Engineer: What is the target, and where does the antibody Fv sit on it?

Analyst: It is a bacterial DUF1858 domain-containing protein, possibly just one domain of it. The site is mostly helical, with methionines and valines bordered by charged side chains. The structures and outcomes here are all computed, and none is confirmed by experiment.

Engineer: The target sequence is: MKVLDLKKSLKEIVEEHPEVLDIMKELGFNEIVKPGMINTVGRVMTIPKGALMRGIDLDKIKETFKSKGFEIKD

The starting Fv, numbered sequentially along each chain, is: VH: QVQLQESGPGLVKPSETLSLTCAVSGYSIKSMFALGWIRQPPGKGLEWIGSILYNGSTEYNPSLKSRVTISVDTSKNQFSLKLSSVTAADTAVYYCAGTTLDDLEMVNWGQGTLVTVSS VL: QSVLTQPPSVSAAPGQKVTISCSGSSSISGDSYISWYQQLPGTAPKRLIYDNDERSSGIPDRFSGSKSGTSATLGITGLQTGDEADYYCGTWEDGITWVFGGGTKLEIK

This is the structural model for those sequences.
């Protein structure tokens, strides 16, 4: 069972579920998903905050992750 | 298009506080990832002063840390620098700069403002 | 304390090429993203290169960047008198700290 905990940092999420990187790229996050950026920026960024800053609907992001087999934990 | 513009006094007396403001236009400061200050003494290189992240976390150059405060005023779309107890060594051109989630490698610089510390 | 080391100056004639090095055993790694900035006399720095080797918008392809090991290099070909400037490398550390090299003065003879 894959759980996506939205309170965790992006770095923590990617360490637990490496496939999240490709899903974030599909959602239009191209810079923050680079390896060096995950190890630095990803320590202080969360998916909800990234969505807000980019103006992306968080509910659409959640639906995408659900379709990839994740359960969403808020 | 993000534009940054420094403002503040060009002359500061020794031992006083240098205070500068950076006005951000063409972009919401709330959507910027990192905001920072860099200075350049005349004829010398670039020196990072400090940065503040979107979440309020700050980091300052260790050589300046005891004298520096960076803060954000989101209602005015501005951020600021305070550098206390200045000496002639703090005479420099001061730049503000920032990054966004679409470009995390500092592309947005202000034009710079010269601050002279003189008795 | 991070250090990015650049040669203090380089010189060449118009039409030639130069490279400017940036070394930093603690600041440059496989995860680092190096940027290069041009500072024309009396102006603010302008970013030329980011992501180690990507040109910023409007920057001609005679400017190039690369990174190998603990070093980064800015290459400039077809030198023009307008290229006379100071050049700085820079990088992120820790996601919040900005580090700059000491700068390299390019003189066009």
């Amino acid at each position: 069972m894959k759980v996506l905990d939205l309170k965790k940092s992006l770095k923590e999420i990617v360490e637990e579920h490496p496939e999240v990187l490709d899903i974030m790229k599909e959602l239009g996050f191209n810079e923050i998903v680079k390896p060096g950026m995950i190890n630095t920026v990803g320590r202080v960024m969360t998916i909800p905050k990234g969505a807000l800053m980019r103006g992306i609907d968080l509910d659409k992001i959640k639906e995408t992750f659900k379709s990839k087999g994740f359960e969403i934990k808020d | 298009q993000v534009q940054l513009q420094e403002s503040g006094p060009g002359l500061v007396k020794p031992s006083e506080t240098l205070s500068l403001t950076c006005a951000v236009s063409g972009y919401s400061i709330k959507s910027m990832f990192a905001l920072g200050w860099i200075r350049q003494p005349p004829g010398k290189g670039l020196e990072w002063i400090g940065s503040i992240l979107y979440n309020g976390s700050t980091e300052y150059n260790p050589s300046l840390k005891s004298r520096v405060t960076i803060s954000v005023d989101t209602s005015k779309n501005q951020f600021s620098l305070k550098l206390s107890s200045v000496t002639a060594a703090d005479t420099a051109v001061y730049y503000c700069a920032g990054t966004t989630l679409d470009d995390l490698e500092m592309v947005n610089w202000g034009q710079g403002t010269l601050v002279t510390v003189s008795s | 304390q991070s250090v990015l080391t650049q040669p203090p100056s380089v010189s060449a004639a118009p039409g030639q090429k130069v490279t400017i090095s940036c070394s930093g055993s603690s600041s440059i790694s496989g995860d680092s993203y190096i940027s290069w900035y041009q500072q024309l006399p009396g102006t603010a720095p302008k970013r030329l290169i980011y992501d180690n080797d990507e040109r910023s918008s409007g920057i001609p392809d005679r400017f190039s960047g690369s990174k190998s090991g603990t070093s980064a290099t800015l290459g400039i070909t077809g030198l023009q008198t307008g290229d006379e400037a100071d050049y700085y490398c820079g990088t992120w550390e820790d996601g919040i700290t900005w580090v700059f090299g000491g700068g390299t003065k390019l003189e066009i003879k």

What holds them together?

Analyst: In the model, VH Phe33 lies against the target's Val41, Val44, Met45 and Met53, with VH Tyr54 alongside. CDR-H3 reaches the target's Glu31, Met37, Met53 and Arg54, while VL covers its Lys34 to Asn39 stretch.

Engineer: Does VL Asp31→His improve or worsen binding?

Analyst: It worsens predicted binding. The aspartate rests on target Gly36 and hydrogen-bonds to Asn39, whereas histidine only grazes them. Its ring probably cannot reproduce the short carboxylate's geometry.

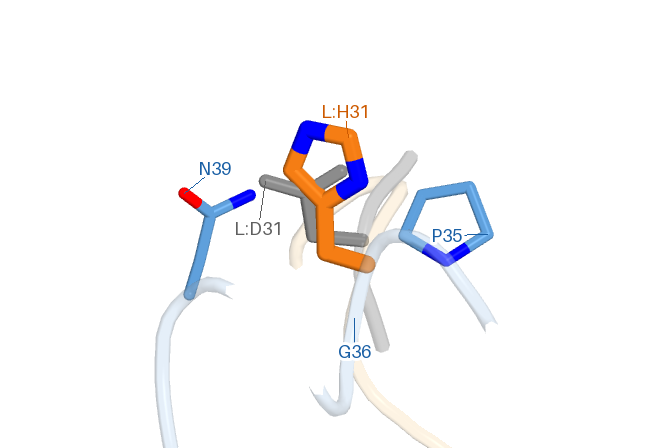
VL Asp31→His near target Gly36 and Asn39, with old side chains gray, new ones orange and target residues blue. In every panel, a dashed line is a polar contact in that particular model; the description keeps to bonds found in a majority of the models.

Engineer: Does VH Lys30→Ala/VH Ser31→Arg/VH Tyr54→Arg/VL Asp31→Ser make the binder stick better?

Analyst: No, predicted binding is far worse, and no reliable pose emerges. VH Lys30 and Ser31 only skim target Met53, but VH Tyr54 hydrogen-bonds to the target's Val44 backbone and lies against Met45, Lys49 and Met53. Replacing it and VL Asp31 disturbs two polar contacts, though no single mutation can be blamed.

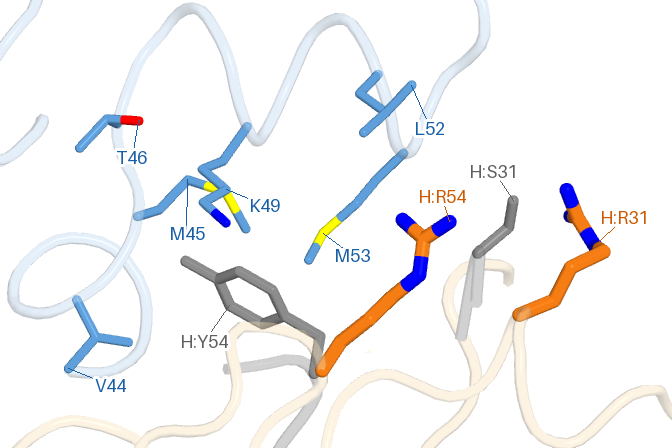
VH Tyr54→Arg/VH Ser31→Arg near target Val44, Met45, Lys49 and Met53.

Engineer: Does VH Lys30→Gln give the target a stronger partner?

Analyst: No, an equivalent one by prediction. Either side chain just brushes target Met53, so little seems at stake in this pose. The parent sequence keeps lysine.

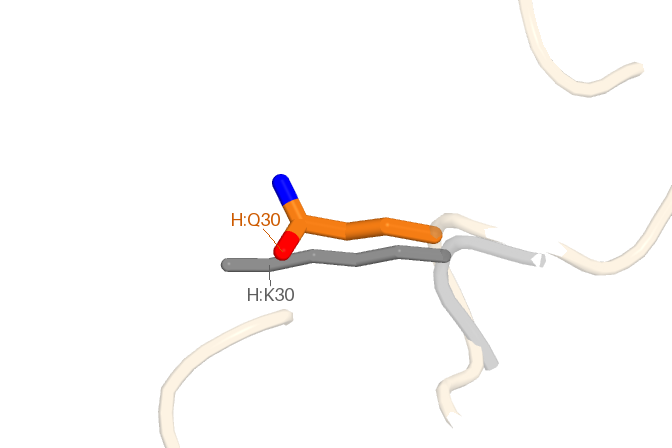
VH Lys30→Gln, with no target residue close enough to draw.

Engineer: Does VH Tyr54→Met/VH Asp103→Met/VH Leu104→Thr/VL Asp51→Trp retain, exceed or fall short of the parent sequence's binding?

Analyst: It is predicted to fall short, with an uncertain pose. VH Asp103 hardly meets the target, but the other mutations remove the tyrosine, the leucine against target Glu31 and Met37, and VL Asp51's salt bridge to target Lys34. Any of these could matter.

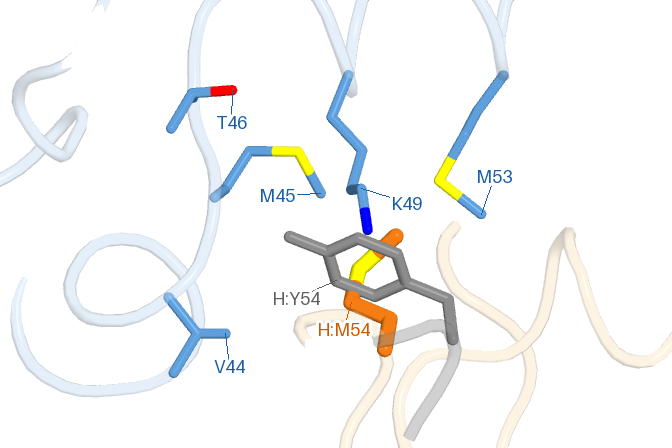
VH Tyr54→Met near target Val44, Met45, Lys49 and Met53.

Engineer: Would you expect VH Ser31→Glu/VH Phe33→Trp/VH Leu104→Ile/VL Tyr33→Arg to loosen the hold?

Analyst: Yes, the modelled hold loosens greatly, leaving no dependable pose. Tryptophan may crowd the hydrophobic patch under VH Phe33. Arginine also puts a positive charge where VL Tyr33 meets target Lys34, Gly36 and Met37. The round separates neither possibility.

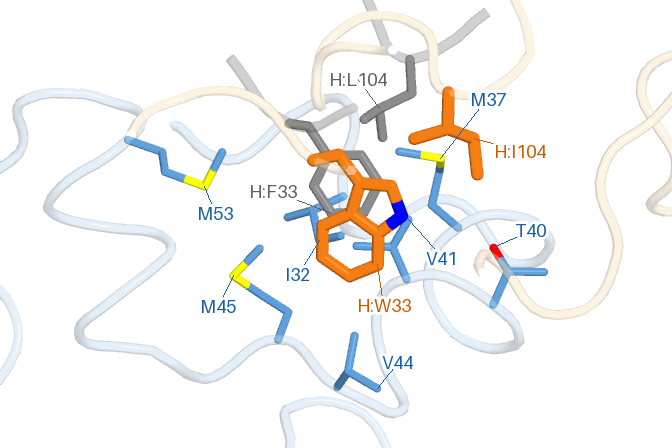
VH Phe33→Trp/VH Leu104→Ile near target Met37, Val41, Val44 and Met53.

Engineer: Does VH Leu101→Glu help or hurt?

Analyst: It improves predicted binding and joins the parent sequence. Leucine lies against target Met53 and Arg54, while glutamate only grazes Met53. Elsewhere, the backbones of VH Lys30 and Met32 gain hydrogen bonds to target Lys49, VL Asp31 settles against target Asn39, and VH Tyr54 leaves target Met45 and Met53. The benefit may come from this repositioning and from placing an acid near a basic region.

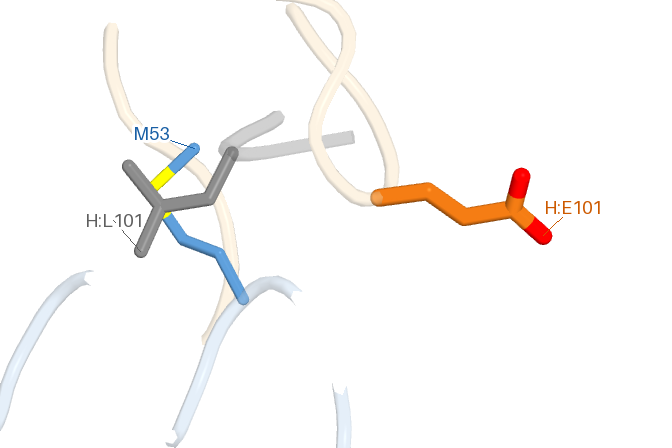
VH Leu101→Glu near target Met53, with the old binder laid onto the new pose.

Engineer: On this parent sequence, does VH Lys30→Gln make it stick better?

Analyst: No, predicted binding is worse. The lysine's backbone bond to target Lys49 gives way to a faint touch on Leu52. Glutamine has the same backbone, so the effect is presumably indirect. A neutral mutation can become costly once the pose shifts.

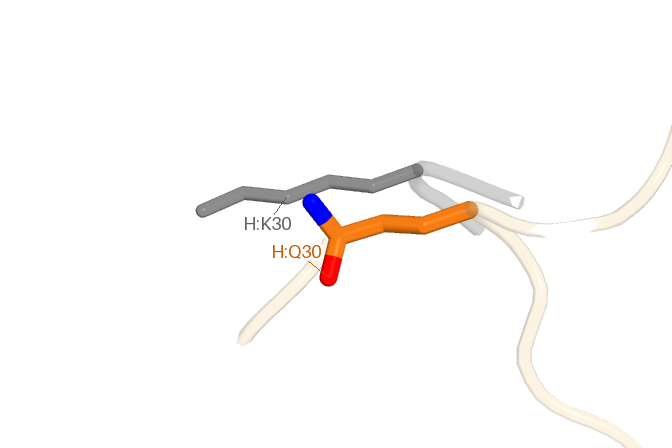
VH Lys30→Gln, with no target residue within drawing range.

Engineer: Does VH Tyr54→Asn make a stronger partner?

Analyst: No, a far weaker one in the prediction, with no trustworthy pose. Tyrosine both bonds to the target's Val44 backbone and rests against Val44 and Lys49. Asparagine can hydrogen-bond, but probably lacks the reach and surface to do both jobs.

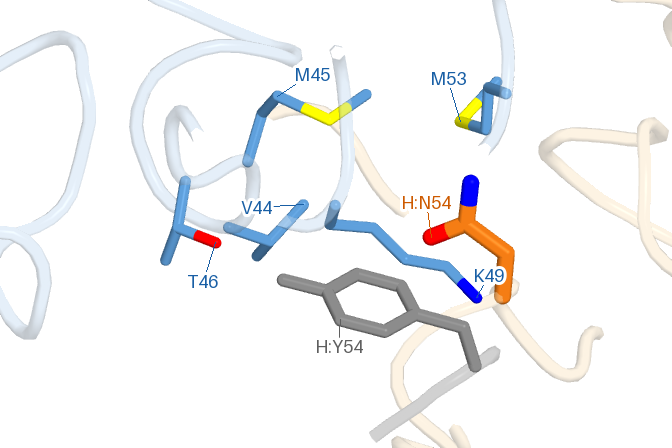
VH Tyr54→Asn near target Val44, Met45 and Lys49.

Engineer: How does VH Met106→Ala compare with the parent sequence?

Analyst: It exceeds it in predicted binding and is carried forward. Neither residue keeps steady contact with the target. However, VH Glu101 now lies against target Met53 and Arg54 and forms a salt bridge with the arginine, while VH Asp102 loses its packing there. The smaller side chain may let CDR-H3 settle differently.

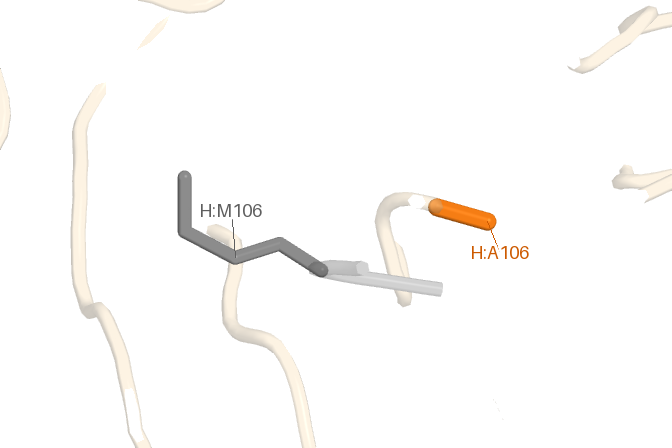
VH Met106→Ala, with the old binder laid onto the new pose and no target residue close enough to draw.

Engineer: Would VH Tyr27→Arg/VH Leu53→Val/VH Tyr54→Phe/VL Glu54→Gly loosen the hold?

Analyst: Yes, sharply, in the model. Phenylalanine covers target Val44, Met45, Lys49 and Met53, but has no hydroxyl for the backbone bond. VH Val53 loses target Val44, VH Leu104 loses target Met53, and the faint contacts of the other two mutated positions vanish. The ring's broader packing evidently does not offset the combined losses.

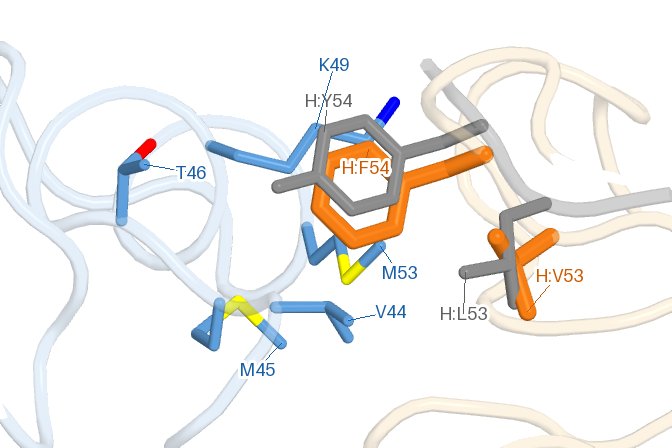
VH Tyr54→Phe/VH Leu53→Val near target Val44, Met45, Lys49 and Met53.

Engineer: Does VH Tyr27→Trp/VH Leu53→Trp/VH Leu104→Val/VH Glu105→Asp improve or worsen binding?

Analyst: It greatly worsens computed binding. VH Trp53 still meets target Val44, and VH Trp27 has no steady contact. VH Leu104 spans target Glu31, Ile32, Val41 and Met53, but valine reaches only Val41. Aspartate loses VH Glu105's packing on target Met37 and Val41 and its hydrogen bond to Thr40. The VH Glu101 salt bridge and VH Met32 backbone bond also go. Shortening both CDR-H3 side chains is a plausible cause, though not an isolated one.

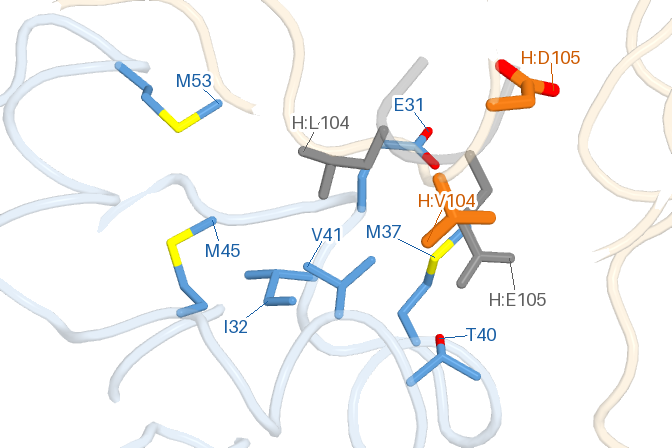
VH Leu104→Val/VH Glu105→Asp near target Ile32, Met37, Thr40 and Val41.

Engineer: Does VH Glu101→Leu/VH Leu104→Ile/VL Asp31→Ser/VL Tyr33→Phe make it stick better?

Analyst: No, predicted binding is much worse, and the pose is unresolved. The mutations remove the acids that pair with target Arg54 and Asn39, and reshape side chains lying on target Ile32 and Met37. Their individual effects are unknown.

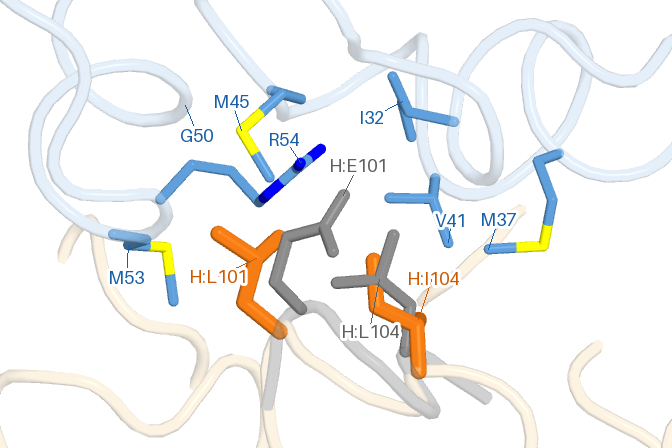
VH Leu104→Ile/VH Glu101→Leu near target Ile32, Val41, Met53 and Arg54.

Engineer: Does VH Asp103→Ser/VL Tyr33→Phe/VL Trp92→Leu/VL Asp94→Ser give a stronger partner?

Analyst: Yes, a stronger one by prediction, and all four enter the parent sequence. VL Ser94 hydrogen-bonds to target Arg43, where aspartate has no steady contact. VL Phe33 adds target Lys34 to Gly36 and Met37, while VL Leu92 gives up tryptophan's contact with target Val41. VH Ser103 still only skims target Glu31, but removing a negative charge there may help, and VH Leu104's backbone gains a bond to that glutamate. The credit belongs to the set.

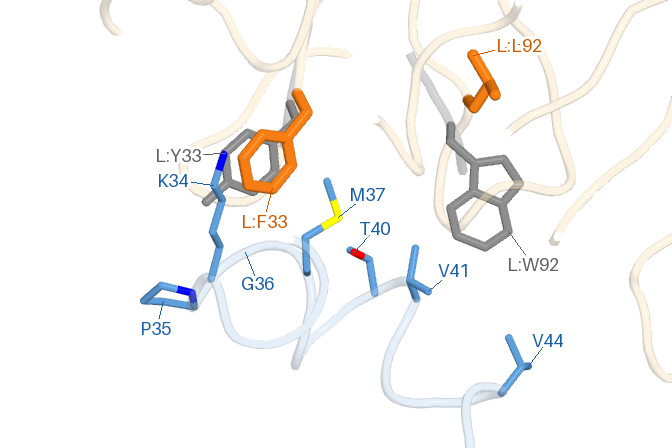
VL Tyr33→Phe/VL Trp92→Leu near target Lys34, Gly36, Met37 and Val41.

Engineer: Does VH Leu53→Asp retain, exceed or fall short of that?

Analyst: It falls short in the prediction. Leucine rests on target Val44, which aspartate scarcely reaches. VH Tyr54 gains a bond to the target's Thr46 backbone, apparently too little to repay trading a hydrophobic contact for a charge.

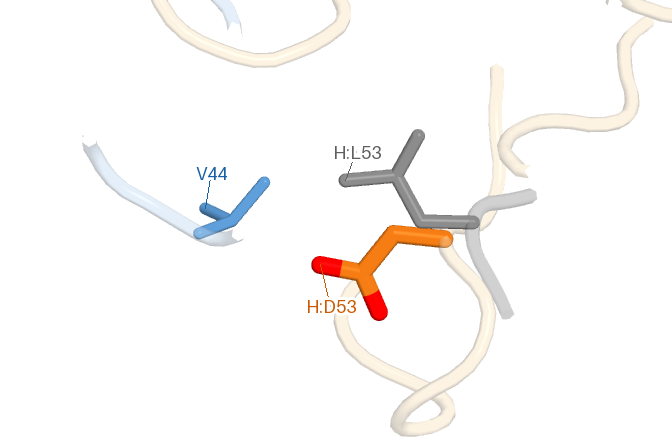
VH Leu53→Asp beside target Val44.

Engineer: Would VL Ser94→Asn loosen the hold?

Analyst: Yes, it is expected to loosen. Serine's hydrogen bond to target Arg43 is replaced by glancing contacts with Thr40 and Arg43. The small hydroxyl seems better placed than the larger amide.

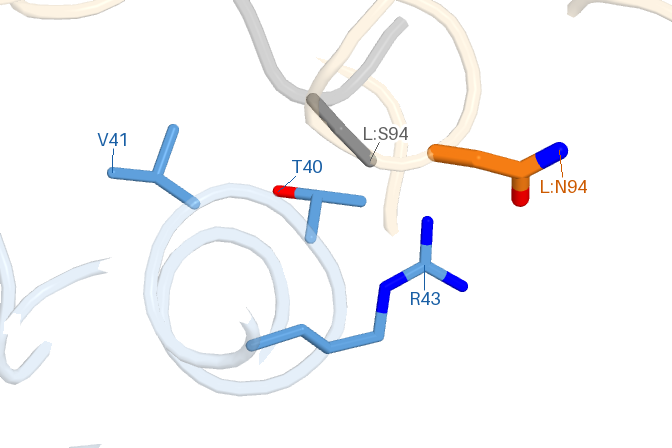
VL Ser94→Asn near target Thr40, Val41 and Arg43.

Engineer: Does VH Glu101→Val improve or worsen binding?

Analyst: It worsens predicted binding greatly. Valine touches target Met53 and Arg54, and its backbone bonds to the arginine, but the salt bridge is gone. Both CDR-H1 backbone bonds to target Lys49 disappear, as does VH Leu53's contact with target Val44, while VH Tyr54 returns to target Met45 and Met53. This resembles the arrangement with leucine here, suggesting that glutamate sets the wider pose.

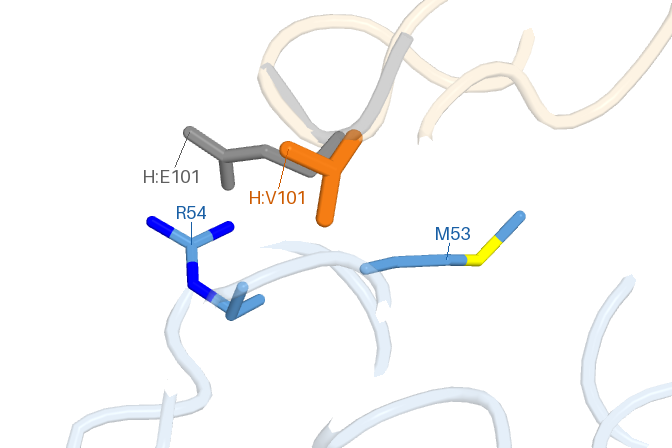
VH Glu101→Val near target Met53 and Arg54.

Engineer: Does VL Asp51→Glu make it stick better?

Analyst: No, modelled binding is worse. Both acids form a salt bridge with target Lys34 and sit near the like-charged Glu31. Glutamate adds contact with target Met37, but VH Leu104 loses its backbone bond to target Glu31, so the extra length may disturb that corner.

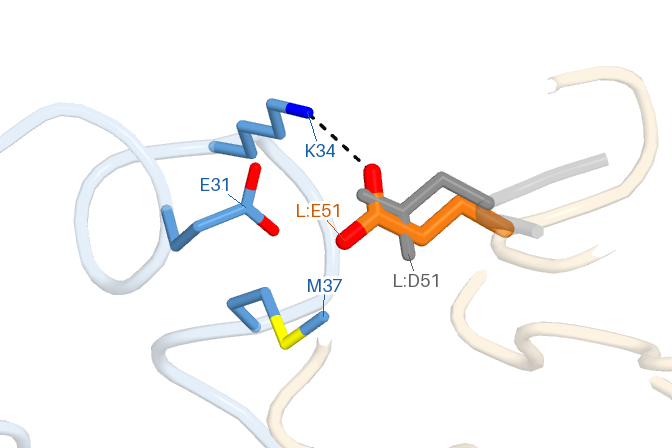
VL Asp51→Glu near target Glu31, Lys34 and Met37.

Engineer: Does VH Tyr54→Ile give a stronger partner?

Analyst: No, a weaker one as computed. Isoleucine lies against target Met45 and Lys49 but makes no bond to the Val44 backbone. The CDR-H1 bonds to target Lys49 also go, and VH Phe33 loses target Met53. Hydrophobic bulk alone seems insufficient here.

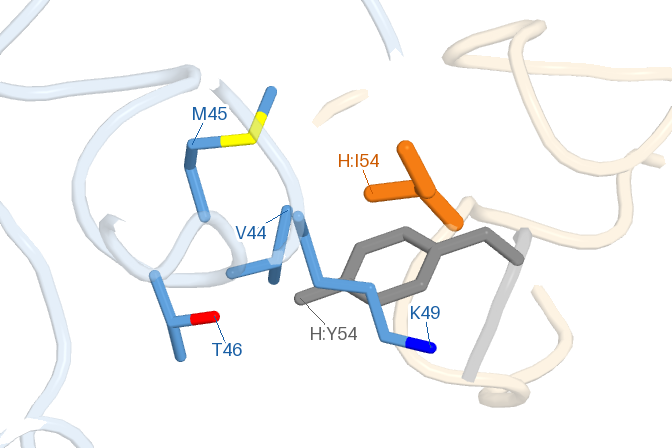
VH Tyr54→Ile near target Val44, Met45 and Lys49.

Engineer: Which design is best overall?

Analyst: The one carrying VH Leu101→Glu/VH Asp103→Ser/VH Met106→Ala/VL Tyr33→Phe/VL Trp92→Leu/VL Asp94→Ser. It is predicted to bind far better than the start, with a confidently modelled interface.

Its sequence is: VH: QVQLQESGPGLVKPSETLSLTCAVSGYSIKSMFALGWIRQPPGKGLEWIGSILYNGSTEYNPSLKSRVTISVDTSKNQFSLKLSSVTAADTAVYYCAGTTEDSLEAVNWGQGTLVTVSS VL: QSVLTQPPSVSAAPGQKVTISCSGSSSISGDSFISWYQQLPGTAPKRLIYDNDERSSGIPDRFSGSKSGTSATLGITGLQTGDEADYYCGTLESGITWVFGGGTKLEIK

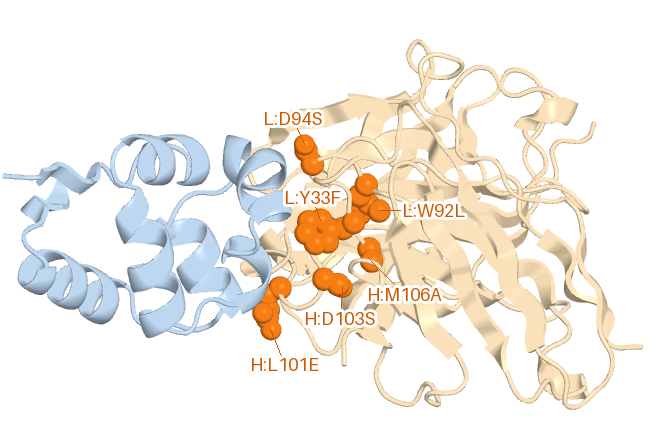
The whole final complex, with the target pale blue, the binder pale orange and side chains that differ from the start as orange spheres.

Engineer: What does this target want from a binder?

Analyst: The predictions favor a hydrophobic center ringed by well-placed polar contacts. VH Phe33, Leu53 and Leu104 together cover the target's Ile32, Met37, Val41, Val44, Met45 and Met53, with VH Glu105 and VL Phe33 extending the cover around Met37. VH position 54 does best with tyrosine, which supplies both a ring and a hydrogen bond to the target's Val44 backbone.

At the rim, they favor VH Glu101 for target Arg54, the short acids VL Asp31 and Asp51 for target Asn39 and Lys34, and VL Ser94 for target Arg43. Keeping VH Lys30 and a small residue at VH 106 appears to support the pose indirectly.

They disfavor hydrophobic residues at VH 101, an acid at VH 53, replacing VH Tyr54 and enlarging those short VL side chains. Shortening VH Leu104 or Glu105 also looks risky, although that evidence comes only from combined mutations.